The target is an antitoxin Xre/MbcA/ParS-like toxin-binding domain-containing protein from Pseudoalteromonas.

Target sequence: MSQEQDAWEKFLSLCQKGFISCTFSDELTEVCGGDANVASVVYYHNKDNALKWMRSKVPALKDKTPAFCARSDMPLLKTVLMSFPC

Starting minibinder: MVEKILKKAEEVLESNFNEETKEMYREIYGSDKSDKEIKRIYRMKSKNMVEDLRLVLEKAEKKGLKSKEELLQYAMENYGMIDEEMKKKILQ

In silico complex, binder last:
Amino acid sequence: MSQEQDAWEKFLSLCQKGFISCTFSDELTEVCGGDANVASVVYYHNKDNALKWMRSKVPALKDKTPAFCARSDMPLLKTVLMSFPC
Amino acid sequence: MVEKILKKAEEVLESNFNEETKEMYREIYGSDKSDKEIKRIYRMKSKNMVEDLRLVLEKAEKKGLKSKEELLQYAMENYGMIDEEMKKKILQ
């Protein structure tokens, strides 16, 4: 379909490896709307700050929280997660 | 003060673009991309993060915070993407 979806999937495979080390993975997955793949990407960028970021108002998300977007606008959340440097 | 923090943040992000990062980006975005194309992608993403940080720091200024330490502490507490290591590098 799109080059963006291909990049997401390749980045996801890297994030999944690191997610094994996350000691709060169940809670982070729940805040990400039950999506463990999204949670692994959030964890990659934020590490121990992942839950805080999920509850912060993020300017790129139009000052919505990532947790809100995980339930209401997952495409926007994924786009923003891919827009940051790794 | 915000502009000084942002300039240092850009420098820190640029310093993170090493050979390991470049090869990771090539794997993600395509093995056919030149070093210049990969660096352009990284710089665009760095600009995105710096712009988010600018907006967060401007909110801190509106609340009356002025020092570099106060502004960065606000960003760490209210944004989450700035970690302690990056804060230390910006304050150096």
């Amino acid at each position: 379909m799109s080059q963006e979806q291909d990049a997401w999937e390749k980045f996801l495979s890297l994030c999944q490896k690191g997610f094994i080390s996350c000691t709060f993975s169940d809670e982070l997955t729940e805040v990400c709307g039950g999506d463990a793949n999204v949670a692994s990407v959030v964890y990659y960028h934020n590490k121990d700050n992942a839950l805080k970021w999920m509850r912060s108002k993020v300017p790129a998300l139009k000052d919505k929280t990532p947790a809100f977007c995980a339930r209401s606008d997952m495409p926007l959340l994924k786009t923003v997660l891919m827009s940051f440097p790794c | 003060m915000v502009e000084k923090i942002l300039k240092k943040a850009e420098e820190v992000l640029e310093s993170n673009f090493n050979e390991e990062t470049k090869e990771m980006y090539r794997e993600i975005y395509g093995s056919d991309k030149s070093d210049k194309e990969i660096k352009r992608i990284y710089r665009m993403k760095s600009k995105n993060m710096v712009e988010d940080l600018r907006l967060v720091l401007e909110k801190a200024e509106k609340k009356g915070l002025k020092s570099k330490e106060e502004l960065l502490q606000y960003a760490m507490e209210n944004y989450g993407m700035i970690d302690e290591e990056m804060k230390k590098k910006i304050l150096q």

All structures and effects on binding described here are computed predictions, not measurements.

## Round 1

The binder's K45 hydrogen-bonds to the target's M82 backbone and lies against S83, F84 and P85, while its M81 meets target W53 and F84. What does K45S + M81F do?

Prediction: The modelled interaction is essentially unchanged, so the starting design remains the parent sequence. S45 keeps only target F84 and P85, and F81 trades W53 for H45 and N46. Gains and losses may cancel.

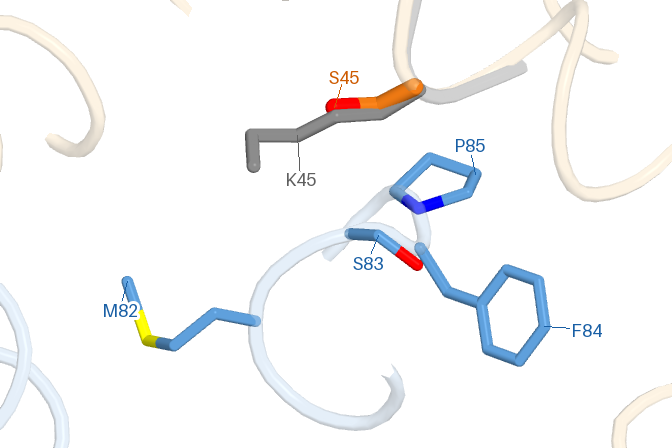
K45S beside target M82 to P85, with the old side chain gray, the new one orange and the target blue. Only one of the repeated predictions is pictured each time, with dashes for its possible hydrogen bonds; some don't hold up in repeat predictions, and the text doesn't count them.

## Round 2

What if the same lysine, in binder helix 3 against target M82 to P85, reverses its charge through K45E?

Prediction: The complex is strongly destabilized in the model, and the binder has no reliable placement. A carboxylate cannot donate lysine's hydrogen bond and may be repelled by nearby backbone oxygens.

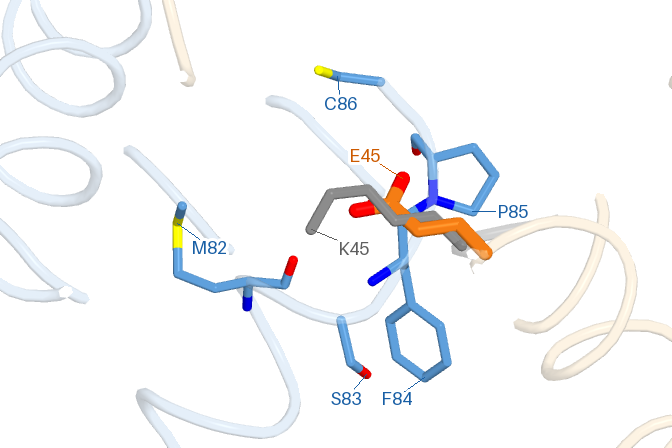
K45E overlaid on the earlier pose, near target M82 to C86.

## Round 3

Binder E27 grazes target K10, Y79 skims W53 and its surroundings, and D83 brushes N49. How does E27T + Y79H + D83Q fare?

Prediction: It is a poorer predicted binder. H79 and Q83 hydrogen-bond to the target backbone at K57 and H45. However, binder Y25 leaves target C86 for P85, and binder N48 loses its bond to S83, which may outweigh the gains.

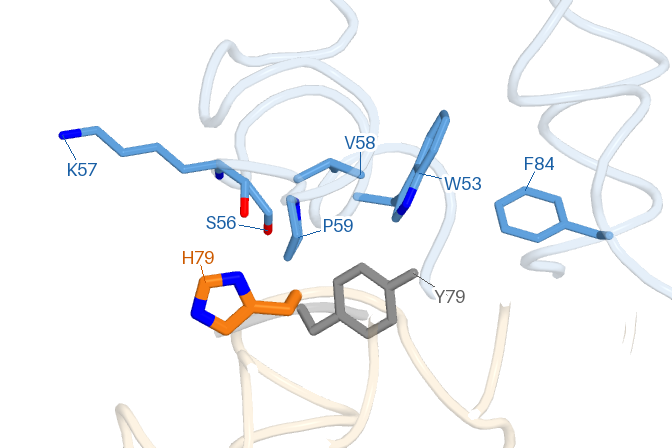
Y79H among target W53, S56 to P59 and F84.

## Round 4

Binder Y25 hydrogen-bonds to the target's C86 backbone. Binder D52 does likewise with A60 and also contacts P59 and F84. What follows from Y25F + D52T?

Prediction: Expected affinity falls sharply, and no dependable binding mode emerges. Phenylalanine lacks the hydroxyl and threonine the carboxylate, so both bonds may be lost, though their shares cannot be separated.

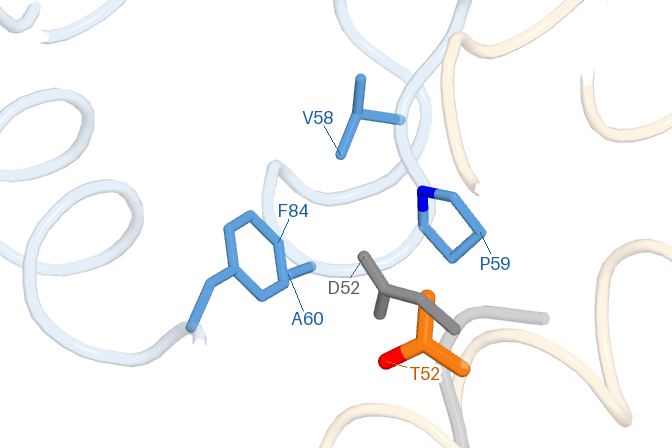
D52T overlaid on the earlier pose, near target P59, A60 and F84.

## Round 5

Binder L13 lies at the fringe of target P85, and L55 rests on P59. What about L13I + L55F?

Prediction: Modelled binding holds about level, and the parent sequence stays. I13 meets target P85 more fully, while F55 still covers P59, apparently gaining little from its ring.

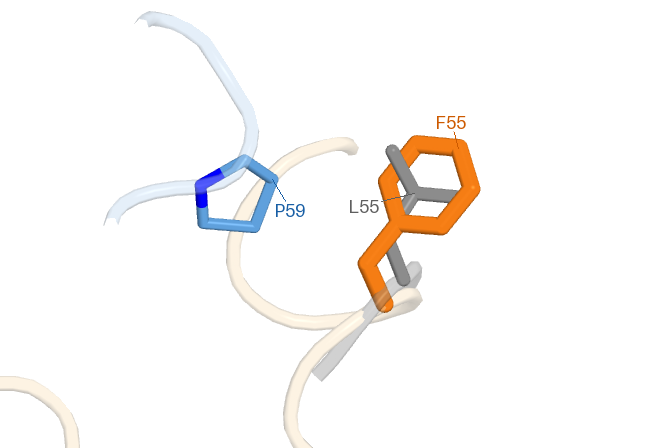
L55F next to target P59.

## Round 6

Binder D52 sits against target P59, A60 and F84, bonded to the A60 backbone. What does lengthening it through D52E do?

Prediction: The change is predicted to stabilize the complex and enters the parent sequence. E52 keeps the same partners, perhaps reaching them more comfortably. Elsewhere, binder Y79 gains a backbone hydrogen bond to target W53, while the binder's contacts from I28 to L14 and G80 to N49 lapse.

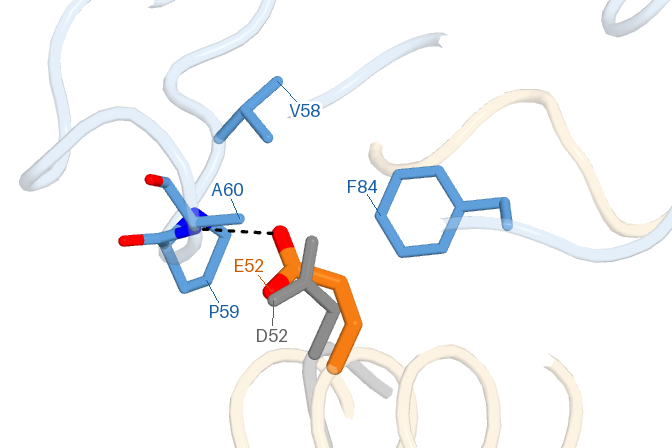
D52E beside target V58, P59, A60 and F84.

## Round 7

Y29, in binder helix 2, leans on target A7 and M82. What is the effect of Y29M?

Prediction: The modelled interaction gets weaker. M29 only brushes target A7 and loses M82, suggesting that the broad ring spans this surface better than a flexible chain.

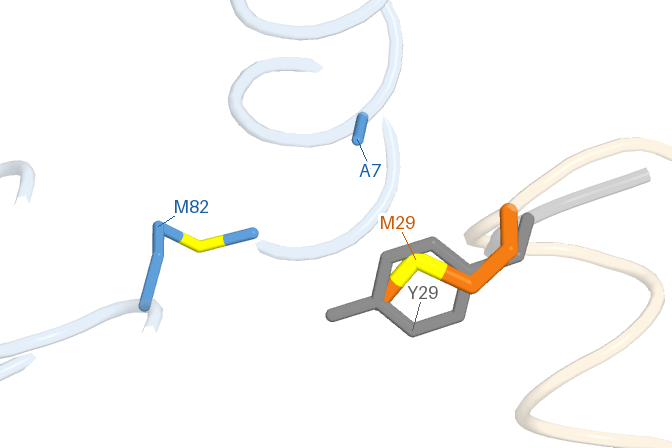
Y29M near target A7 and M82.

## Round 8

Binder F17 has no lasting target contact, and E77 lies against target K52. How does F17Y + E77D compare?

Prediction: Expected affinity hardly moves, and neither change is kept. Y17 stays clear of the target, the shorter D77 only grazes K52 and S56, and binder G80 regains its bond to N49.

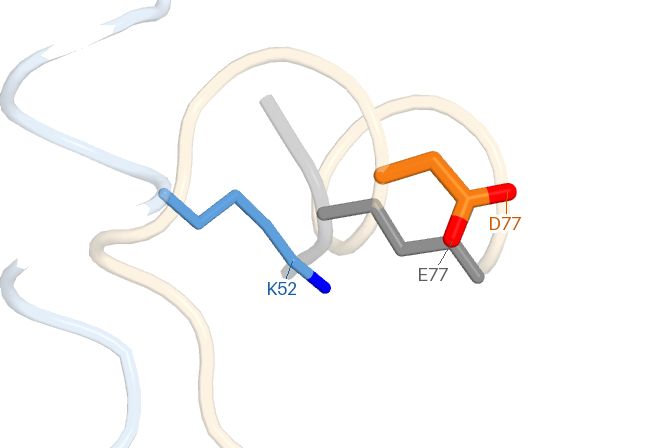
E77D next to target K52.

## Round 9

In binder helix 2, M24 contacts target L14 and C86, and E27 is at the edge of K10. What comes of M24E + E27K?

Prediction: The pair is predicted to impair binding. E24 hydrogen-bonds to target Y44 but loses C86, and binder Y29 loses M82. A charge against greasy L14 may be costly, as may placing K27 near the target's K10.

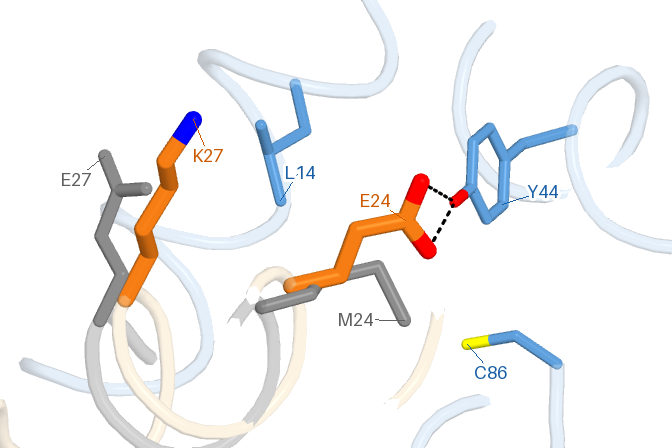
M24E + E27K, with target L14, Y44 and C86.

## Round 10

Binder K45 bonds to the target's M82 backbone, and K59 forms a salt bridge with target D63. What happens with K45N + K59R?

Prediction: This is a better predicted binder and becomes the parent sequence. N45 bonds to the target's S83 backbone instead, still lying along S83 to P85. R59 keeps the bridge, touches target K57 and P59, and bonds to the K57 backbone, as its branched, donor-rich tip allows. Either change could explain the gain.

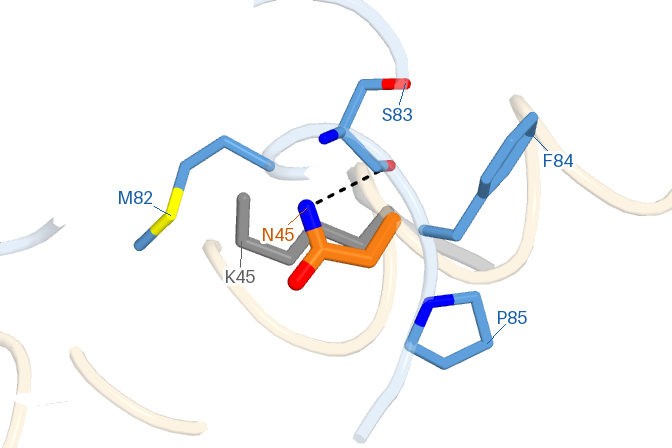
K45N beside target M82 to P85.

## Round 11

Binder I5 and K47 make no sustained target contact, while M49 rests on target P85. Where does I5V + K47L + M49F lead?

Prediction: The trio is expected to enhance affinity and is carried forward. V5 and L47 stay off the target, and F49 still meets P85. Aromatic rings pair well with proline, but the unchanged contacts leave the cause open.

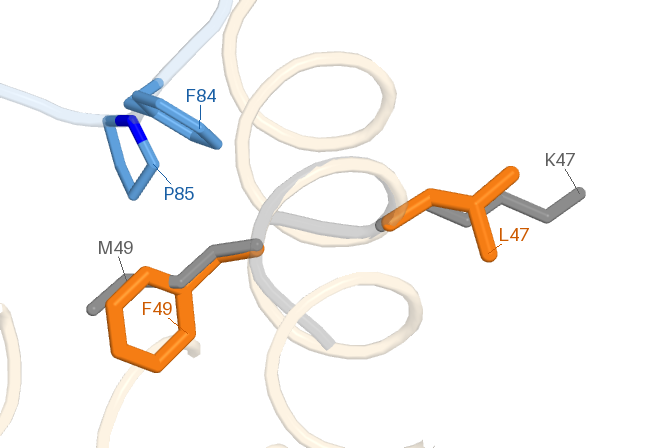
M49F + K47L, with target F84 and P85.

## Round 12

Binder I28 nestles against target A7, F11 and L14, while R59 holds D63 and the K57 backbone. What does I28L + R59N bring?

Prediction: The modelled interaction gets much weaker, and the binder shifts position. L28 retains only target F11, N59 disengages, and binder Y29 loses M82. Leucine's different branching and asparagine's short, neutral side chain may both contribute.

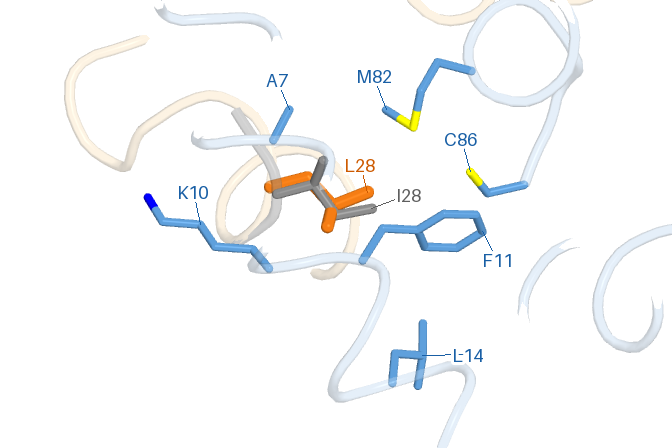
I28L near target A7, F11, L14 and their neighbors.

## Round 13

Binder M24 touches target L14 and C86, Y79 contacts W53 and V58 with a backbone bond to S56, and I82 skirts N49. What results from M24F + Y79S + I82F?

Prediction: Together they are predicted to destabilize the complex. F24 adds target F11 and Y44, and F82 stays peripheral. S79 only grazes target W53, and the backbone bonds from binder M76 to K52 and G80 to N49 disappear. Losing the tyrosine ring plausibly loosens this region.

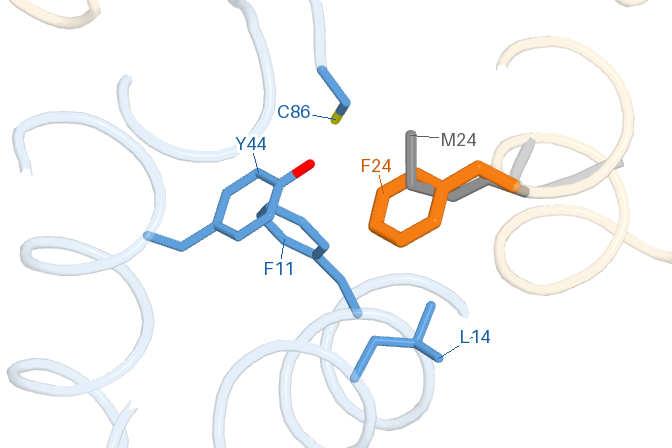
M24F among target F11, L14, Y44 and C86.

## Round 14

Binder N45 bonds to the target's S83 backbone, S46 brushes P85, and the backbone of loop residue G80 bonds to N49. How does N45T + S46M + G80Y turn out?

Prediction: It is a far poorer predicted binder. T45 loses the hydrogen bond, and M46 stays marginal. Y80 meets target N49, K52 and W53 and bonds to S56, but binder I28, Y42 and M76 lose their contacts with L14, P85 and K52, respectively. The new bulk may unsettle the wider fit.

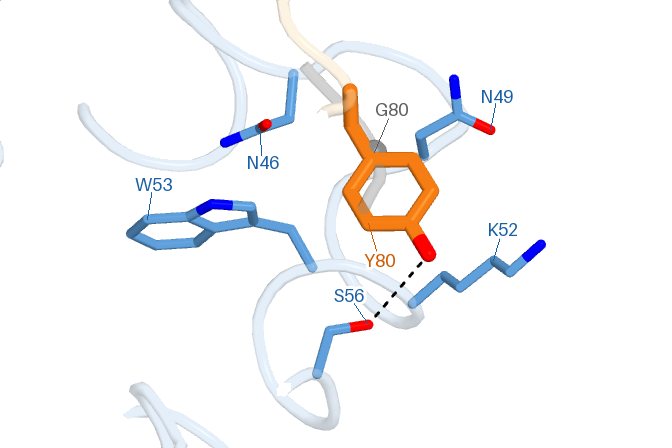
G80Y among target N46, N49, K52, W53 and S56.

## Round 15

Binder N45 lies along target S83 to P85, and G80 bonds to N49. What about N45Y + G80H?

Prediction: The pair is expected to reduce affinity greatly, with no credible arrangement of the complex. Tyrosine may crowd the target's tail, and the binder loop may need glycine's flexibility.

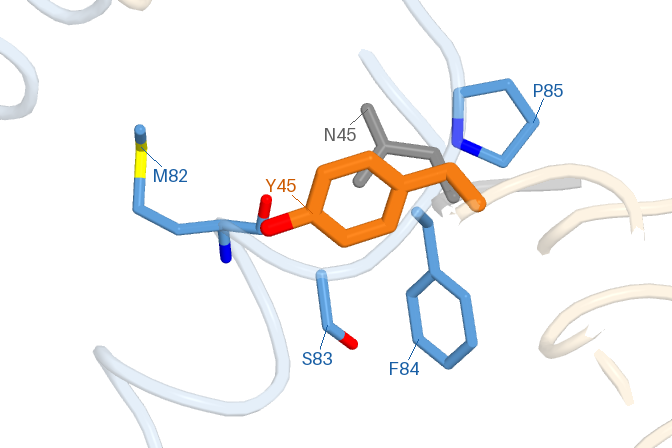
N45Y overlaid on the earlier pose, near target M82 to P85.

## Round 16

Binder N45 and E52 hydrogen-bond to the target backbone at S83 and A60, respectively. What does N45Q + E52T do?

Prediction: Modelled binding weakens, and the parent sequence stands. Q45 bonds to target M82 instead, T52 loses A60, and binder R59 loses its bond to K57. Threonine is probably too short, although neither change is tested alone.

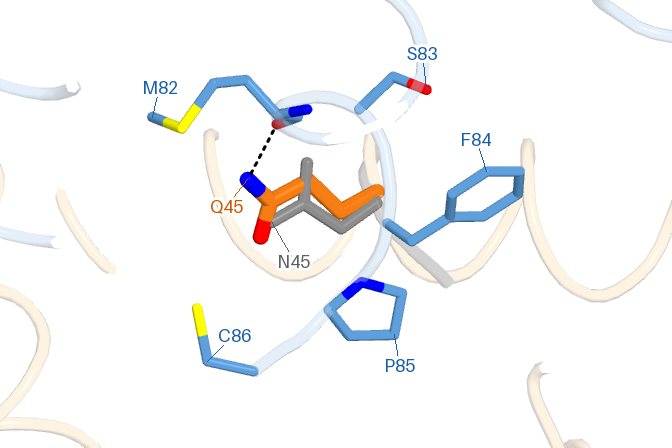
N45Q beside target M82 to C86.

## What the predictions favor

The best design comes from round 11 and is a far better predicted binder than the start. It carries I5V + K45N + K47L + M49F + D52E + K59R.

Final sequence: MVEKVLKKAEEVLESNFNEETKEMYREIYGSDKSDKEIKRIYRMNSLNFVEELRLVLERAEKKGLKSKEELLQYAMENYGMIDEEMKKKILQ

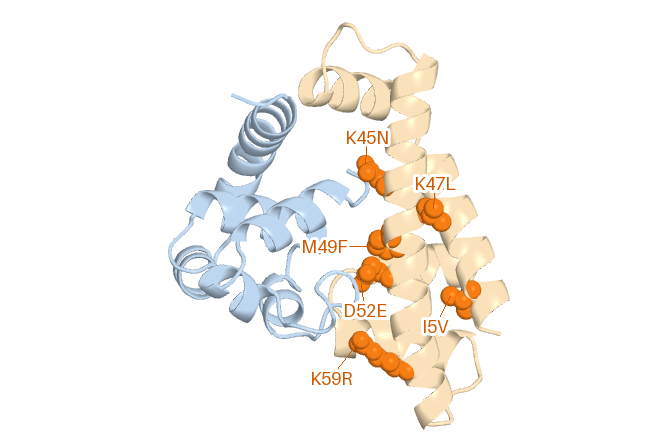
The final complex, with the target pale blue, the binder pale orange and changed side chains as orange spheres.

Along the target's tail, M82 to C86, the predictions favor hydrogen-bond donors facing the backbone: binder Y25, N45 and N48. Binder Y42 and F49 set rings against target P85.

At the target's K57 to D63 loop, they favor glutamate at binder position 52, a hydrophobic side chain at 55 and a long positive one at 59. Binder M24, I28 and Y29 supply nonpolar cover for target A7, F11, L14 and M82. Near target W53, they favor Y79 beside a flexible G80.

The clearest things to avoid are glutamate at binder position 45 and methionine at 29. Threonine at 52, smaller residues at 79 and rings at 80 also accompany predicted losses, though only alongside other changes. New contacts tend not to pay when established ones are lost.